Client: The target is a GLPGLI family protein from Winogradskyella: MNEPYYLISNEYEGITYRMHELVFKNDSIVNEIFKYSCGSKTSEYKYKVENDSLTIFNFRENQNKSYEIKNNELWNSDLKQIYMTNEKLENKESFIVAVEGDIWNGNSIDSKRKRKKEFKKFLKKRIKNKKQMEQNFLKGYDSFIKYGSYKGTIEYLNK

The starting minibinder is: SEIEREKEKKKQQLIDYAIALQEEFGDDFTKEDKEEVERLMKGMTLEQVKDFLADHDIASMSPEELIAAARAV

The two are predicted to dock like this:
């Protein structure tokens, strides 16, 4: 509980810069920390854990927010939010390209030129006509839920 | 209306798609380039964005080429 939890959401900038943290100070107090280039802002909230549920009281918009505790992660599917520790995030920092469930991950390729070439090769083998495909970009929560990557997923599905 | 809101959501998703390709594969894609691409593509209809993405190899275009192509729509 002493290490920060970082937000995964569909919001523009949350996870990439690790600017939004929860730090659990003790059995009843959690700090929300927003980090800015010139400083940080800390807000203090009460929380309670009952069974596998964590509730932060008067969190945002003066509303209680509840999270399901799963595998040391905090989940709220209605808000499309997950909080994870840094260790877990490092193991899931990969960009994904998906064509009807066929998965490509180019993050292990150091050269942008090589990644682009392999990306095009992967698509050329699997897509004959882009106009027959629905093209999507999933990020944050949606990318993580469907493909296991919070960094993002470029998705191609048949129409 | 709900239909128009869903169209705008889809349009933004496709704009994000183009930006993701440029950020992943493009050289010298600046914050200013990103903002200009977003501005230009938000000015298109959903169908124009779909056609633009189908007609152009976004991953192979420079930011200058992408911006010029988007301006021509």

Where do they meet?

Consultant: The binder's first helix lies along target strand residues Q135, F137, I154 and Y156, reaching W104 and F119. Its third helix and loops face lysines, including K116, K120 and K130. Residues numbered above 73 are always the target's. All structures and binding effects here are computed, with no assay behind them. Each design modifies the best so far, called the template.

Client: K10 contacts E134 and N136, and L21 rests against F119 and I154. Do K to V at position 10 and L to Y at position 21 tighten or loosen binding?

Consultant: They loosen it greatly, by the look of it, leaving no reliable pose. Lost charge pairing or crowding by tyrosine could be responsible.

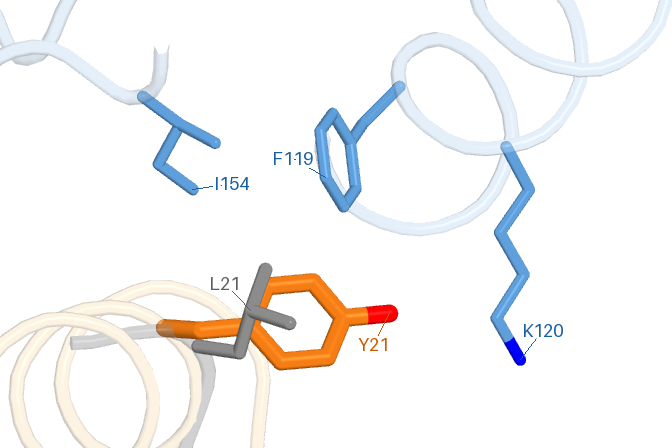
L to Y at position 21 near F119 and I154, with the old side chain gray, the new orange and target residues blue. These views use one predicted model apiece and draw its polar contacts as dashes; only those that persist from model to model count as bonds in the text.

Client: D16 touches F137 and pairs with K139, while Y17 contacts Q135, I154 and Y156. How would you label D to N at position 16 with Y to R at position 17?

Consultant: Highly detrimental in the prediction, with no dependable pose. Together they add positive charge facing a lysine-rich surface, a possible cause.

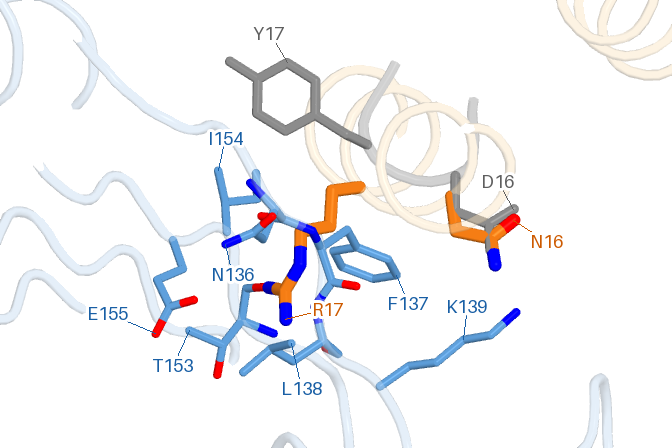
D to N at position 16 and Y to R at position 17, overlaid on the template's pose near F137, K139 and I154.

Client: Loop residue S60 hydrogen-bonds to K120. Suppose we introduce S to P at position 60?

Consultant: Binding would probably weaken. Proline makes a backbone hydrogen bond to K116, but both it and D57 lose K120, suggesting that a polar side chain helps here.

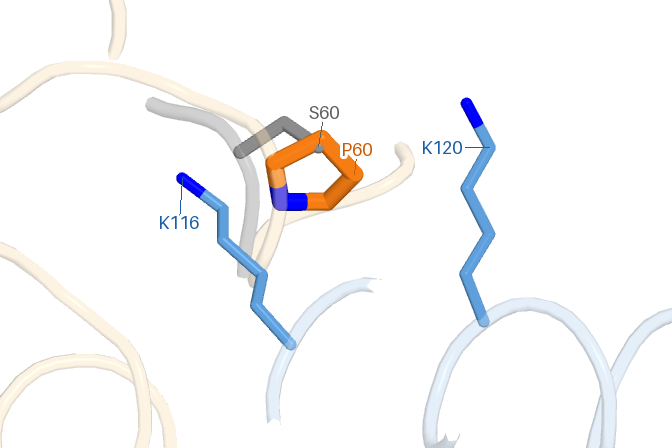
S to P at position 60, beside K116 and K120.

Client: D57 forms a salt bridge with K120. Would you keep or drop D to E at position 57?

Consultant: Drop it; predicted binding suffers. The longer acid pairs with K130 instead, and Q13 and D16 lose packing, perhaps because the binder shifts.

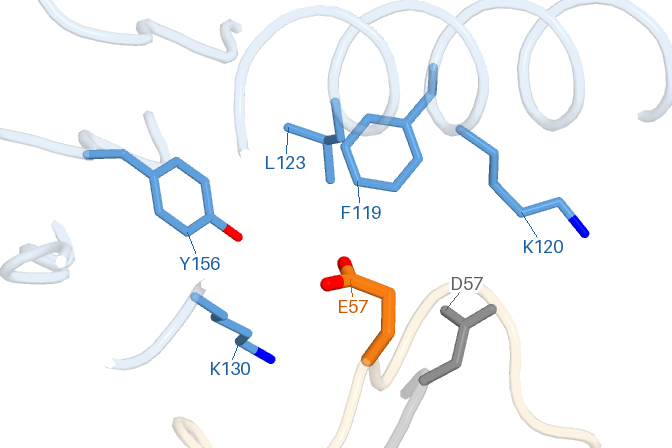
D to E at position 57, with K120 and K130.

Client: E24 touches F95 and pairs with R115; A59 touches F119. Gain, loss or no change from E to Y at position 24 and A to R at position 59?

Consultant: A large predicted loss, and the pose becomes uncertain. Removing an acid and adding a bulky cation could each hurt.

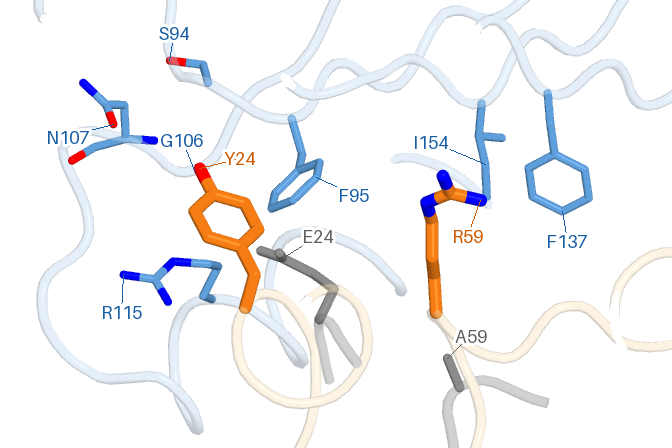
E to Y at position 24 and A to R at position 59, with F95 and R115.

Client: F25 nestles among W104, R115, K116 and F119, while D27 grazes K112. Do F to P at position 25 and D to T at position 27 strengthen the hold?

Consultant: No, modelled binding gets much weaker, without a trustworthy pose. Proline removes the ring and may distort the helix, though threonine could contribute.

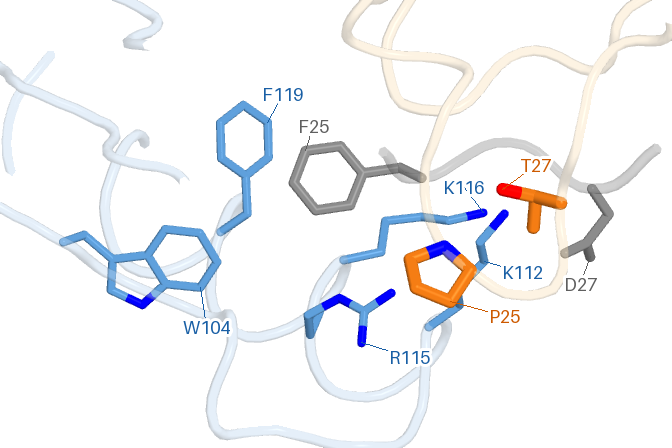
F to P at position 25 and D to T at position 27, overlaid on the template's pose near W104, K112 and F119.

Client: The backbone of loop residue G26 hydrogen-bonds to K112. Does G to E at position 26 tighten or loosen binding?

Consultant: Seemingly neither. Glutamate pairs with K116, but contacts with Q135 and D57's bridge to K120 disappear, possibly cancelling the benefit.

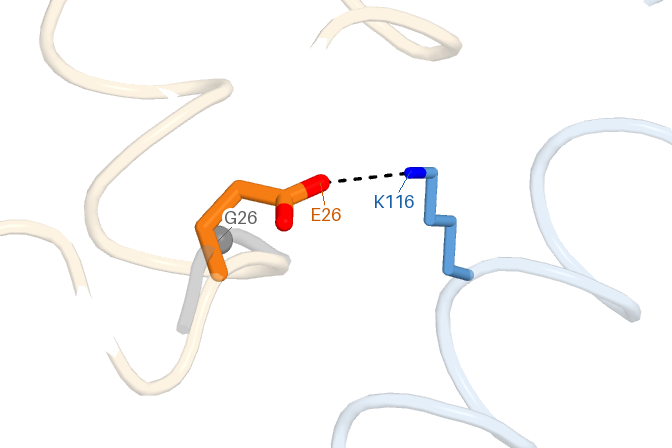
G to E at position 26, beside K116.

Client: Q13, in the first helix, leans on N136. Is Q to D at position 13 beneficial, detrimental or neutral?

Consultant: Neutral, as predicted by the model. Aspartate bridges to K139 and L21 and F25 reach F95, while Y17 loses packing, an apparently even trade.

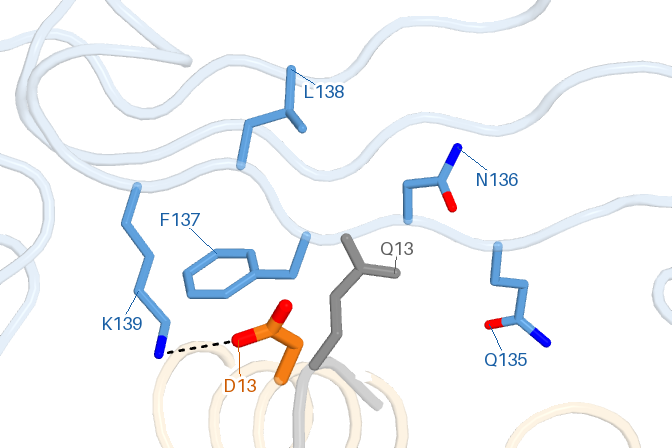
Q to D at position 13, near N136 and K139.

Client: Back to F25, between W104 and F119. What would F to E at position 25 do alone?

Consultant: Binding would probably weaken drastically, and no credible pose emerges. Despite the nearby R115 and K116, this pocket seems to need a nonpolar ring more than an acid.

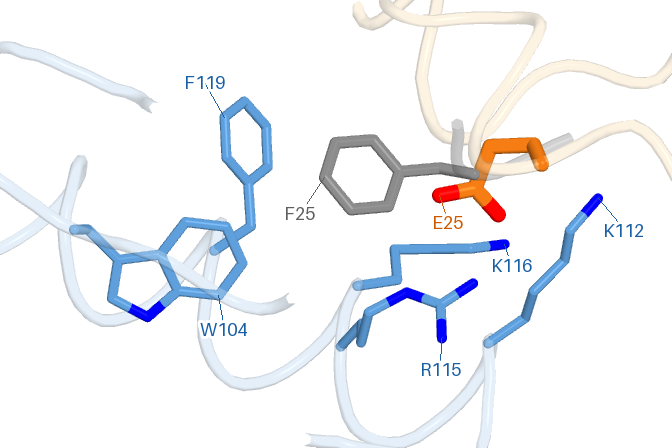
F to E at position 25, overlaid on the template's pose among W104, R115, K116 and F119.

Client: A20 sits against F137. Keep or drop A to G at position 20?

Consultant: Drop it; computed binding suffers. Glycine loses F137 and only brushes F95. Alanine's methyl probably supplies both packing and helix stability.

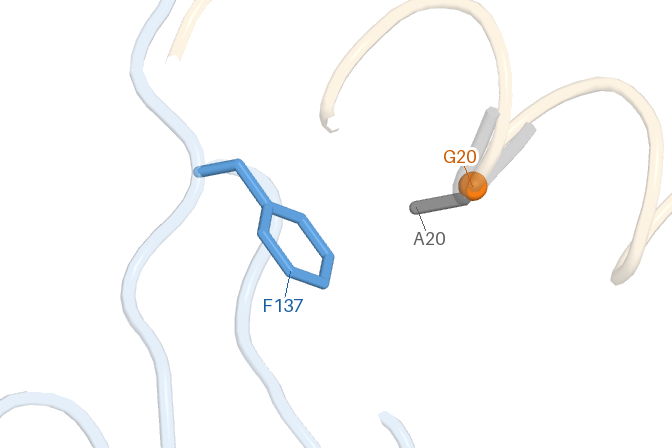
A to G at position 20, beside F137.

Client: E23 skims K112, and S60 bonds to K120. Gain, loss or no change from E to Q at position 23 with S to D at position 60?

Consultant: A predicted gain, so this becomes the template. Q23 still only skims K112, while D60 bridges to K116 and K120. That pairing plausibly outweighs Y17's lost hydrogen bond to Q135, though neither substitution is isolated.

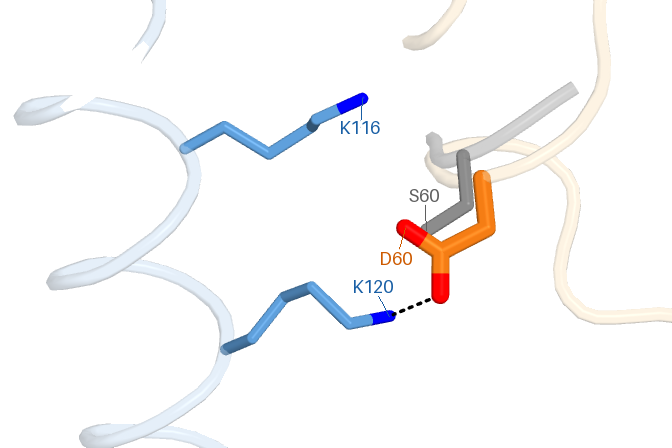
S to D at position 60, with K116 and K120.

Client: R39, in the second helix, has no lasting target contact. Does R to D at position 39 strengthen binding?

Consultant: No, predicted binding stays roughly where it was. Aspartate makes no lasting contact either, so charge this far away seems unimportant.

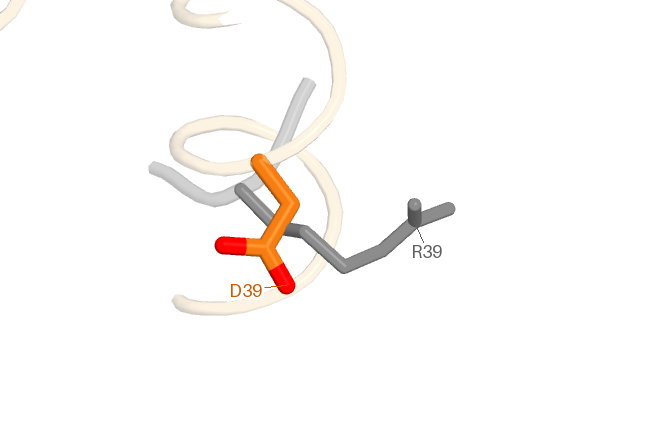
R to D at position 39, with no target residue close enough to draw.

Client: D16 meets F137 and K139. Does D to E at position 16 tighten or loosen things?

Consultant: Neither, it appears. Glutamate gives up F137 but keeps the K139 bridge, which may be the more useful contact.

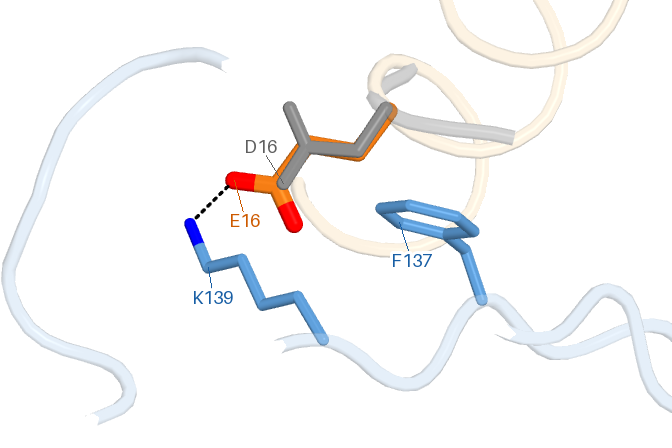
D to E at position 16, near F137 and K139.

Client: On this template, D16 still pairs with K139, and Y17 contacts Q135, I154 and Y156. Which label now fits D to N at position 16 with Y to R at position 17?

Consultant: Strongly detrimental, the model says. R17 hydrogen-bonds to Q135 and Y156, but N16 loses K139, and L53 and H56 lose their backbone bonds to K130. The added positive charge remains a suspect.

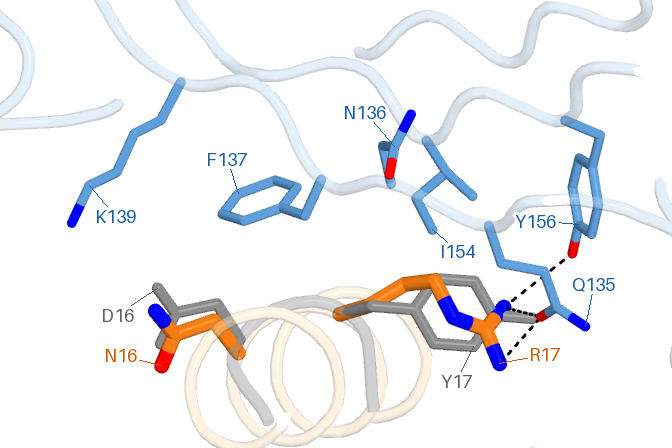
D to N at position 16 and Y to R at position 17, with Q135, K139 and Y156.

Client: Y17 hydrogen-bonds to Y156, and F25 sits by W104 and F119. Suppose we make Y to F at position 17 and F to Y at position 25?

Consultant: Binding would likely weaken sharply. Both rings still pack, but F17 lacks the hydrogen bond, and Y25 leaves K116 for F95 and V97. Either the missing hydroxyl or the added one could be at fault.

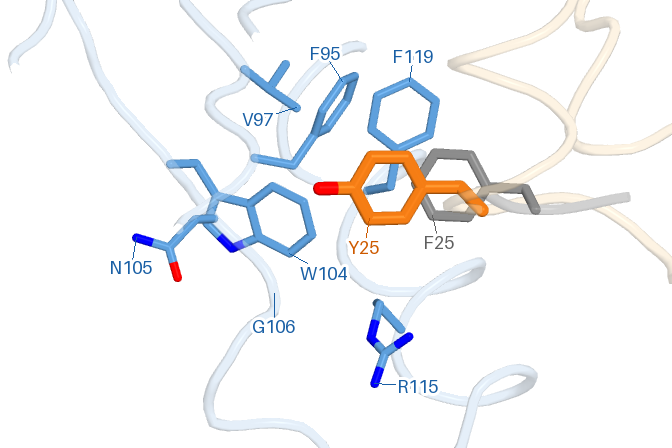
F to Y at position 25, among F95, V97, W104 and F119.

Client: K10 bonds to E134 and Q135's backbone; E24 meets F95 and R115. Keep or drop K to S at position 10 with E to D at position 24?

Consultant: Drop it; predicted binding suffers badly. S10 makes no stable contact, and D24 pairs with K151 but loses F95 and R115. Both side chains may be too short.

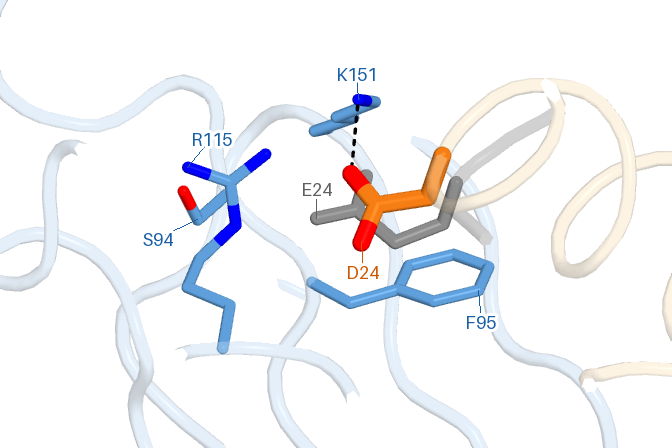
E to D at position 24, near F95, R115 and K151.

Client: Y17 lies against Q135, I154 and Y156. Gain, loss or no change from Y to Q at position 17?

Consultant: A gain in the model, making this the template. Q17 hydrogen-bonds to Q135 and packs against F137 and I154, while Q13 gains a bond to F137's backbone. A slimmer, uncharged polar residue may let the helix settle closer.

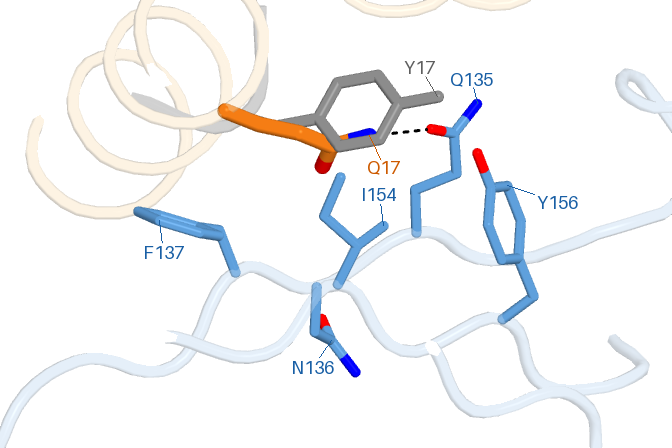
Y to Q at position 17, with Q135, F137 and I154.

Client: E24 now touches F95 and bridges to both R115 and K151. Does E to K at position 24 strengthen the hold?

Consultant: No, predicted binding gets far weaker. Lysine finds E93 and S94's backbone, but both original bridges go, as do Q13's contacts with F137. The neighbouring positive charges probably repel it.

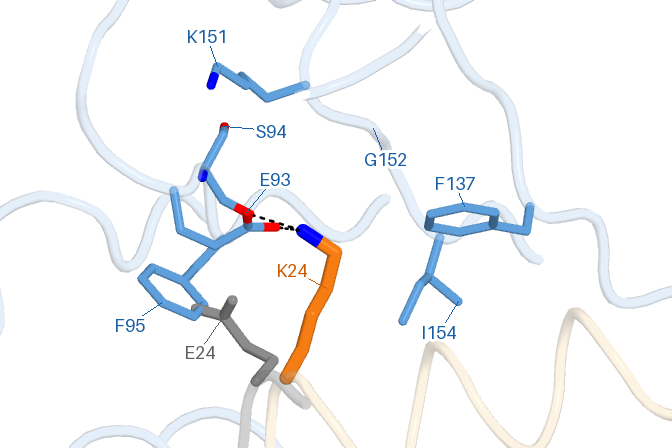
E to K at position 24, near E93, F95 and K151.

Client: Which design comes out best?

Consultant: The one combining Y to Q at position 17, E to Q at position 23 and S to D at position 60. It is predicted to bind far better than the start, with a confidently modelled interface: SEIEREKEKKKQQLIDQAIALQQEFGDDFTKEDKEEVERLMKGMTLEQVKDFLADHDIADMSPEELIAAARAV

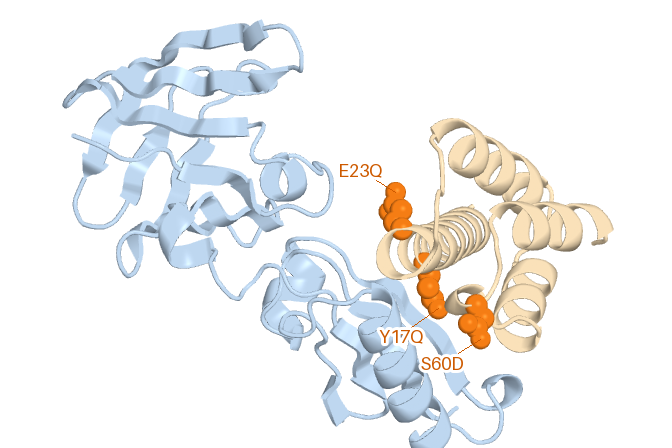
The final complex, with the target pale blue, the binder pale orange and side chains that differ from the start as orange spheres.

Client: So what does this target want?

Consultant: The predictions favor a nonpolar centre edged with well-placed charges. On the binder, keep phenylalanine at 25 against W104 and F119, alanine at 20 against F137, and glutamine at 17 bonding to Q135. They also favor glutamate at 24 for R115 and K151, and either acid at 16 for K139. Aspartate at 60 facing K120, lysine at 10 and leucine at 21 look useful, though that evidence comes from paired substitutions.

Avoid lysine at 24, an acid at 25, glycine at 20, proline at 60 and lengthening the acid at 57. Extra acids at 13, 26 and 39 bring no predicted benefit, so a new salt bridge is best weighed against the contacts it displaces.